How does a small helical protein get a grip on a surface made largely of loops, where glycines leave backbone exposed and positively charged arginines lie among a few nonpolar side chains? That is the problem posed by this site on excinuclease ABC subunit A from Rhodobacterales.

The target sequence, which may be one domain of the protein, is: MTKLSITVLMLGLLSLAGAEASAFTAREGSRVNPVSERVFEVVPKAGGLGRNFWCAAGDYAQRALKSSWQAHVYVSRARGKSETTHRRSAVQFTLDPALAGSPEKGAYRSVNALERGDNMRVRDAFNLCSQLPVGF

The starting minibinder, 63 residues long, is: QHFDLNNPEDELKAYNEARDRLEALIEANMGSGKGREYARKLAELDEAYERPEPKELIEKYLQ

Co-folded model of the target and the binder:
Amino acid sequence: MTKLSITVLMLGLLSLAGAEASAFTAREGSRVNPVSERVFEVVPKAGGLGRNFWCAAGDYAQRALKSSWQAHVYVSRARGKSETTHRRSAVQFTLDPALAGSPEKGAYRSVNALERGDNMRVRDAFNLCSQLPVGF
Amino acid sequence: QHFDLNNPEDELKAYNEARDRLEALIEANMGSGKGREYARKLAELDEAYERPEPKELIEKYLQ
Repeated sequence: MTKLSITVLMLGLLSLAGAEASAFTAREGSRVNPVSERVFEVVPKAGGLGRNFWCAAGDYAQRALKSSWQAHVYVSRARGKSETTHRRSAVQFTLDPALAGSPEKGAYRSVNALERGDNMRVRDAFNLCSQLPVGF
Repeated sequence: QHFDLNNPEDELKAYNEARDRLEALIEANMGSGKGREYARKLAELDEAYERPEPKELIEKYLQ
């Protein structure tokens, strides 16, 4: 039956679509997208605290970038318009201190501040995943 | 500080200030029903900021 063969081909083509298009989703649920070779952005869920941003950045650094747990993750750009999505709120991070103004390692103002140069160890950022409030 | 919410740069600054106020309230009330209510309000603010006309909610939390 020639009609059945055409149907199978059409279904097979559909099954090949979409698998490689997935953005990185942090275990916390935020989307994380590369902006450039050494900069990535966290696009938050609504209601996210600073802990959510650091959790997602640490998760991406370790799982996607394969960083050491002792490497530092830095805010390279404070909250602003996403460069990778239509969203109006995203924070950008890097593992390269030069892209964050070469701040003192381990310096940050507060977990919620998310200002350029704020940084912590990837392990410390990831550990904030266990401190997320209700709804996770 | 005065914000012109028709200016996108001022809109972002006002939004960040409104978030800061709600974040402080959440932290001060962590683990309580009041803290959960503030967390719901923060989610509402974030969702509103993604819409074309967020300024009513921004102004609400600047006071």

Every structure and binding effect described here is predicted by computation, and none has been measured.

The binder presents two helices. On the first, Glu11 and Glu27 form salt bridges with target Arg88 and Arg51, respectively, while Tyr15, Asn16 and Arg19 gather around target Arg79. The second runs past target Ala46 and Gly47 to reach Arg87 and Arg88. Each design is made from, and compared with, the best one so far, which we call the parent sequence.

We begin with Y15F/A39M, which comes out ahead in the prediction. Binder position 15 loses its hydroxyl but keeps its ring against target Arg79. On the second helix, Ala39 has no steady partner, whereas methionine reaches target Pro133 and Phe136, and binder Arg40 and Ala43 also come to rest on Phe136. Covering this nonpolar patch is a plausible source of the gain, though neither substitution is tested alone. Both are carried forward.

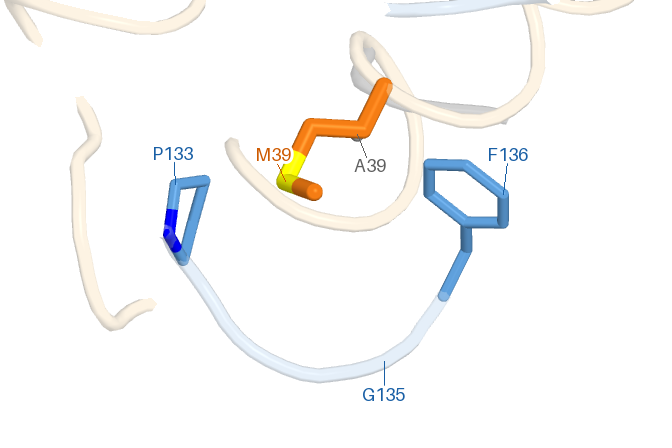
A39M is shown with the old side chain in gray, the new one in orange, and target Pro133, Gly135 and Phe136 in blue. Each close-up shows one of several predicted models, with close polar atoms joined by dashes; a bond that most other predictions lack is treated as absent in the text.

Next is P52G, and it is favored by the calculation. The proline, in a binder loop, makes no lasting contact with the target. Glycine only grazes target Arg88, and binder Ala43 loses its contact with target Phe136. A more flexible loop may help the neighboring helix settle, but the contacts do not explain the improvement. Gly52 joins Phe15 and Met39 in the parent sequence.

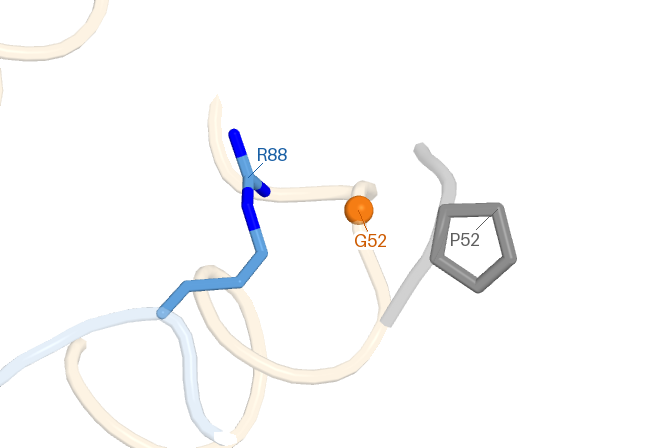
P52G is shown beside target Arg88.

With E50R, predicted binding is far weaker. Glu50, on the binder's second helix, lies against target Arg87 and Arg88, forms a salt bridge with Arg87, and hydrogen-bonds to the backbone of Arg88 and Ser89. With arginine there, the binder cannot be placed reliably. The likely reason is that a positive side chain now faces two arginines and cannot accept hydrogen bonds as a carboxylate does.

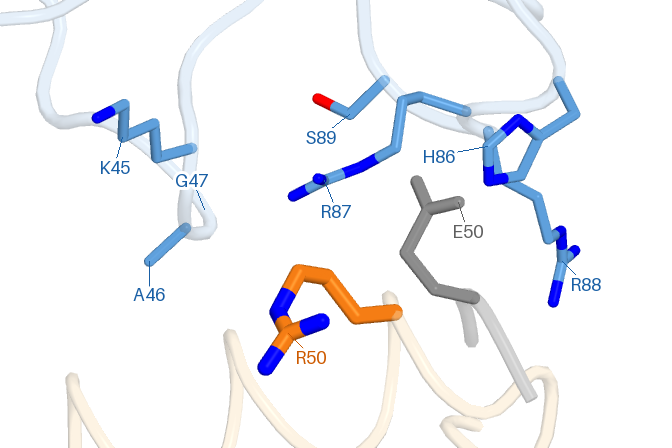
E50R is shown with target Lys45 to Gly47 and His86 to Ser89.

The pair M30V/D46Y falls far behind in the prediction. In a binder loop, Met30 touches target Pro133, a contact the shorter valine does not maintain. On the second helix, Asp46 sits against target Ala46 and hydrogen-bonds to the backbone of Gly47. Tyrosine instead spreads over target Gly47, Gly48 and Arg79, hydrogen-bonding to that arginine, and the binder shifts. Its Met39 and Leu42 pick up target Leu49, but its Glu11, Phe15 and Asn16 lose their interactions with the target's arginines. The large ring may be displacing the binder, although the two substitutions cannot be separated here.

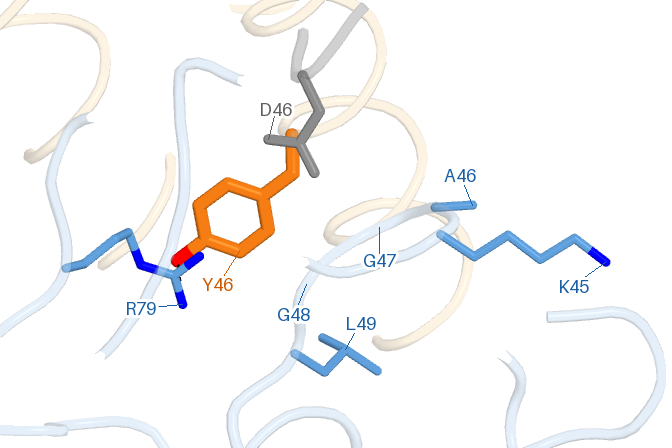
D46Y is shown with target Lys45 to Leu49 and Arg79.

R19E/A43T is strongly disfavored by the calculation. In the parent sequence, Arg19 hydrogen-bonds to the backbone of target Gly48 and lies along target Arg79 despite their like charges, while binder Ala43 touches target Ala46. The new design yields no trustworthy arrangement of the complex. Glutamate might seem a better neighbor for an arginine, but it cannot donate a hydrogen bond to a backbone carbonyl. Crowding by the branched threonine could also contribute.

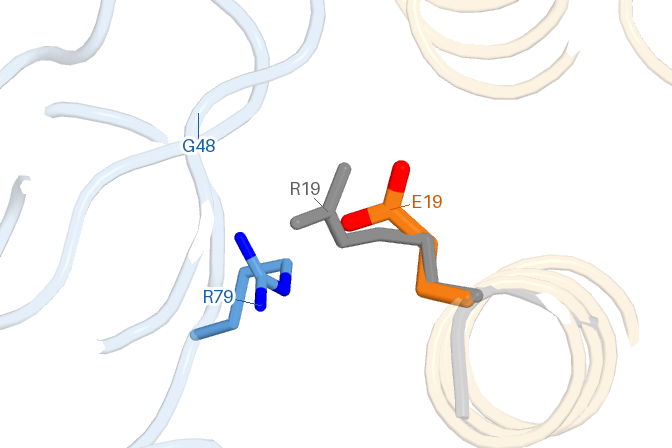
R19E, laid onto the pose of the parent sequence, is shown with target Gly48 and Arg79.

Y49Q is far inferior by the score. Tyr49, on the binder's second helix, rests on target Arg88 and makes a backbone hydrogen bond with it, whereas glutamine hardly reaches that residue. The salt bridge from binder Glu11 to Arg88 also disappears, as does the contact of binder Phe15 with target Arg79. This suggests that the aromatic ring helps hold the arginine where the first helix can meet it.

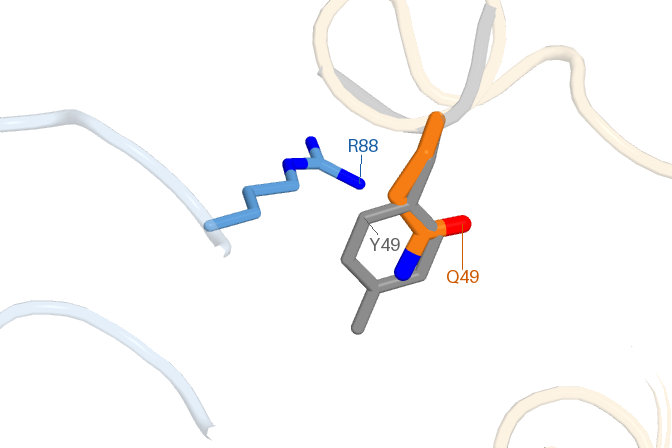
Y49Q is shown next to target Arg88.

For E27P/A43E, predicted binding is much weaker. Binder Glu27 pairs with target Arg51 and hydrogen-bonds to target Asn112, and proline does neither. Binder Ile26 also leaves target Leu49, although binder Glu23 gains a hydrogen bond to the backbone of target Gly50. On the second helix, Glu43 touches target Ala46 as alanine does. Proline may distort the first helix, while the new glutamate brings a charge to a small nonpolar contact.

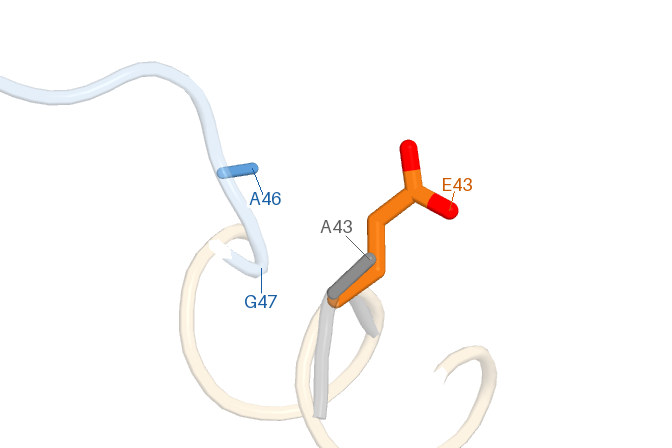
A43E is shown with target Ala46 and Gly47.

M30R is computed to be unfavorable. The binder's loop gives up methionine's contact with target Pro133 and places a positive charge near target Arg51. Binder Glu23 gains a hydrogen bond to the backbone of target Gly50, but this apparently does not make up for the lost packing and the repulsion.

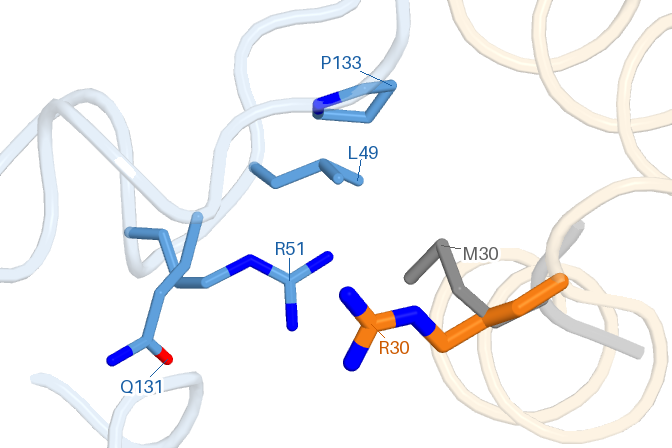
M30R is shown among target Leu49, Arg51, Gln131 and Pro133.

Now consider E50F, which comes out far behind in the prediction. The ring finds surfaces to lie on at target Ala46, Arg87 and Ser89, but glutamate's salt bridge and its hydrogen bonds to the target backbone are gone. Nonpolar contact seems a poor exchange for those polar interactions.

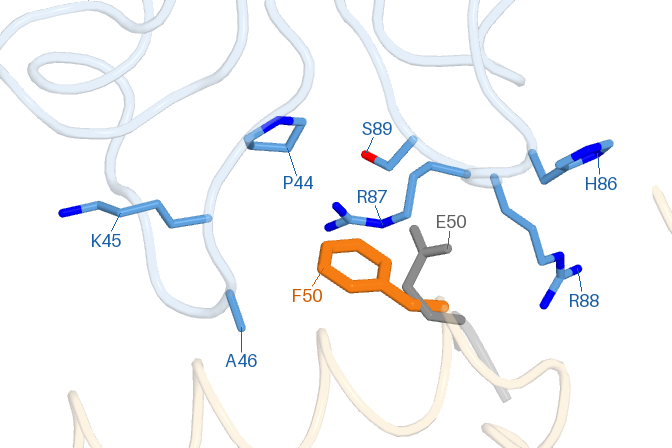
E50F is shown with target Pro44 to Ala46 and His86 to Ser89.

The calculation heavily disfavors N16H/D46N. At binder position 16, histidine touches target Arg79 without making asparagine's hydrogen bond. Binder Asn46 keeps the bond to the backbone of target Gly47 but no longer rests on Ala46. Binder Phe15 and Leu42 also part from target Arg79 and Gly47, respectively. Either the missing hydrogen bond or the loss of negative charge near a basic surface could be responsible.

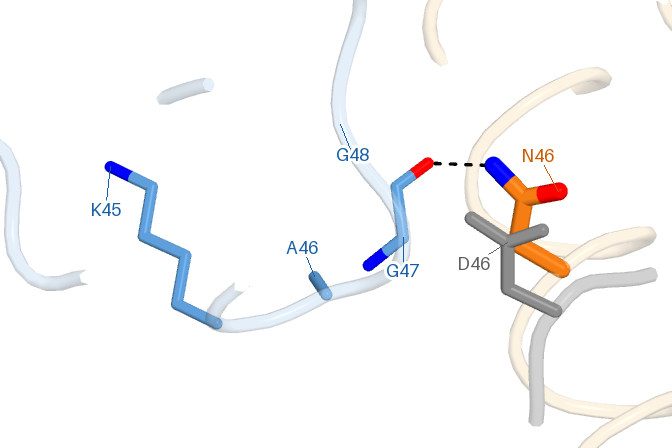
D46N is shown alongside target Lys45 to Gly48.

L42F makes predicted binding far weaker. Leucine, on the binder's second helix, lies against target Gly47, and phenylalanine extends that contact to Gly48 and Leu49. Binder Glu23 gains its bond to the backbone of target Gly50, but binder Phe15 loses target Arg79 and binder Ala43 loses target Ala46. Glycine lets a helix approach closely, so a larger side chain here probably props the neighboring contacts apart.

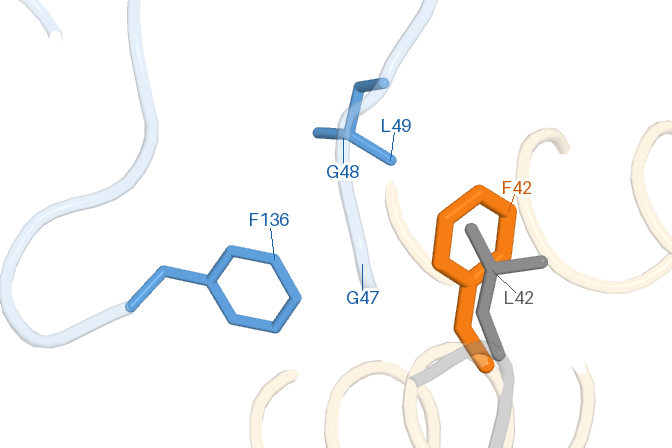
L42F is shown with target Gly47, Gly48, Leu49 and Phe136.

R36W/Y49N is inferior by the score. Arg36, on the binder's second helix, only brushes target Gly135 and Phe136, and tryptophan finds no stable contact. Binder Asn49 retains the backbone hydrogen bond with target Arg88 but loses tyrosine's packing, and binder Phe15 again leaves target Arg79. The setback is smaller than with Y49Q, perhaps because that hydrogen bond and the binder's Glu11 salt bridge survive, though the tryptophan clouds the comparison.

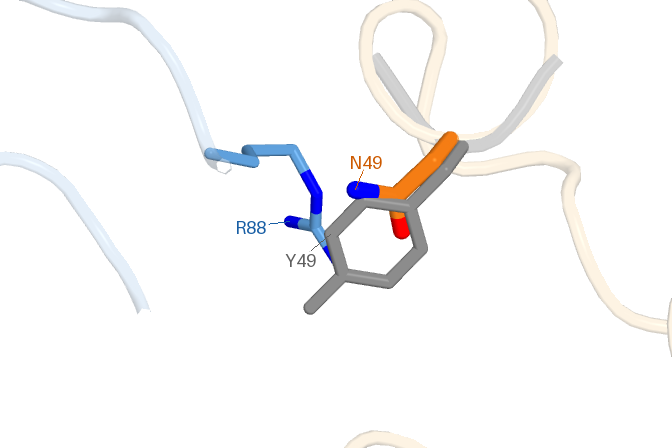
Y49N is shown beside target Arg88.

On its own, E27P is disfavored by the calculation. As before, the links to target Arg51 and Asn112 vanish, binder Ile26 leaves target Leu49, and binder Glu23 bonds to the backbone of target Gly50. The penalty is milder than for E27P/A43E, which suggests that glutamate at binder position 43 carries a cost of its own, at least alongside the proline.

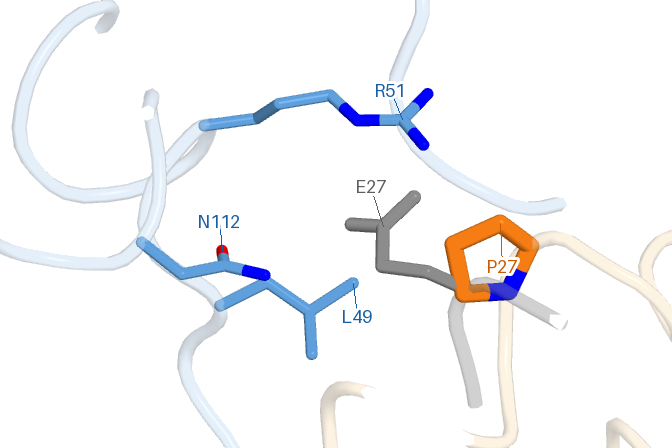
E27P is shown with target Leu49, Arg51 and Asn112.

E23A/E50M is computed to be highly unfavorable. On the binder's first helix, Ala23 still touches target Asn112, as glutamate does. Binder Met50, however, contacts only target Ala46 and abandons the network with Arg87, Arg88 and Ser89. That loss fits the other substitutions at position 50, although removing the charge at position 23 may add to it.

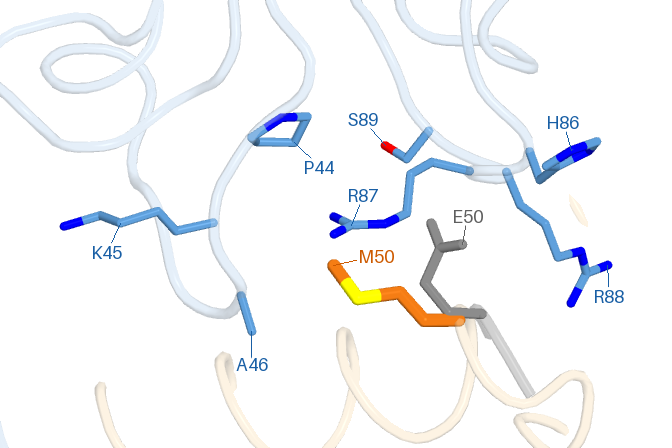
E50M is shown with target Pro44 to Ala46 and His86 to Ser89.

With L42I/E50I, the design lands far behind in the prediction. No dependable pose emerges, so we can reason only from the parent sequence, where Leu42 meets target Gly47 and Glu50 engages target Arg87 to Ser89. Losing the carboxylate is a likely cause, and isoleucine's branching near the backbone may also fit poorly at position 42.

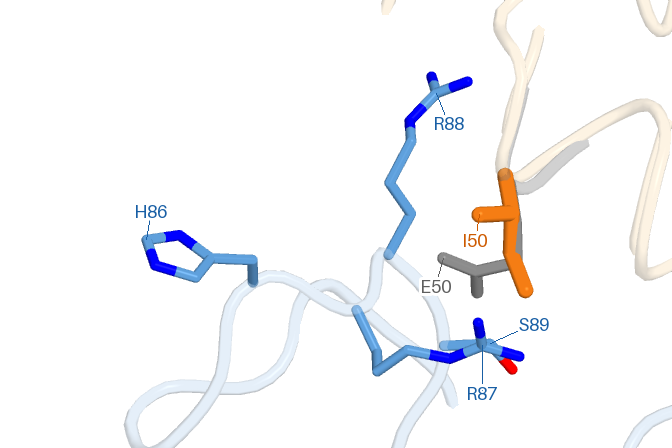
E50I, laid onto the pose of the parent sequence, is shown with target His86 to Ser89.

I26Y/E27K is much inferior by the score. In the parent sequence, Ile26 lies on target Leu49 and Glu27 engages target Arg51 and Asn112. After the substitutions, the binder's position is uncertain. Lysine would be expected to repel Arg51, and tyrosine may be too large beside Leu49, but their separate effects are unknown.

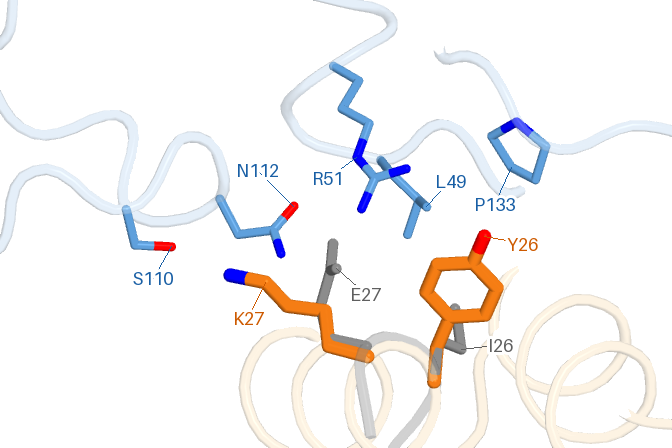
I26Y/E27K, laid onto the pose of the parent sequence, is shown with target Leu49, Arg51, Ser110, Asn112 and Pro133.

The best design overall therefore carries Y15F/A39M/P52G. It comes out far ahead of the start in the prediction, and its interface is modelled with confidence.

Its sequence is: QHFDLNNPEDELKAFNEARDRLEALIEANMGSGKGREYMRKLAELDEAYERGEPKELIEKYLQ

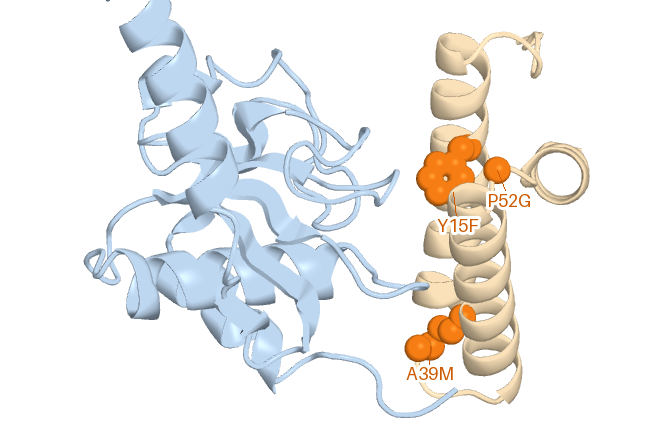
The whole final complex is shown with the target in pale blue, the binder in pale orange, and the side chains that differ from the start as orange spheres.

So what does this target want from a binder? The predictions favor acidic side chains facing its arginines, with binder Glu50 at target Arg87 and the adjoining backbone, Glu27 at target Arg51, and Glu11 at target Arg88. The evidence is strongest for Glu50, since every design that replaces it falls far behind, whereas Glu11 is never varied. They also favor keeping binder Tyr49 against target Arg88 and, judging from paired substitutions, the hydrogen bonds of binder Asn16, Arg19 and Asp46.

Around these polar contacts, the calculation prefers nonpolar side chains of fitting size, with binder Leu42 and Ala43 against target Gly47 and Ala46, Ile26 on target Leu49, and Met30 on target Pro133. Binder Phe15, on target Arg79, and Met39, over target Pro133 and Phe136, are favored as a pair, and glycine is preferred to proline at loop position 52. The predictions advise against new positive charge near target Arg51 or Arg87, proline in place of binder Glu27, and bulky rings against the target's glycine-rich loop, even when those rings make new contacts.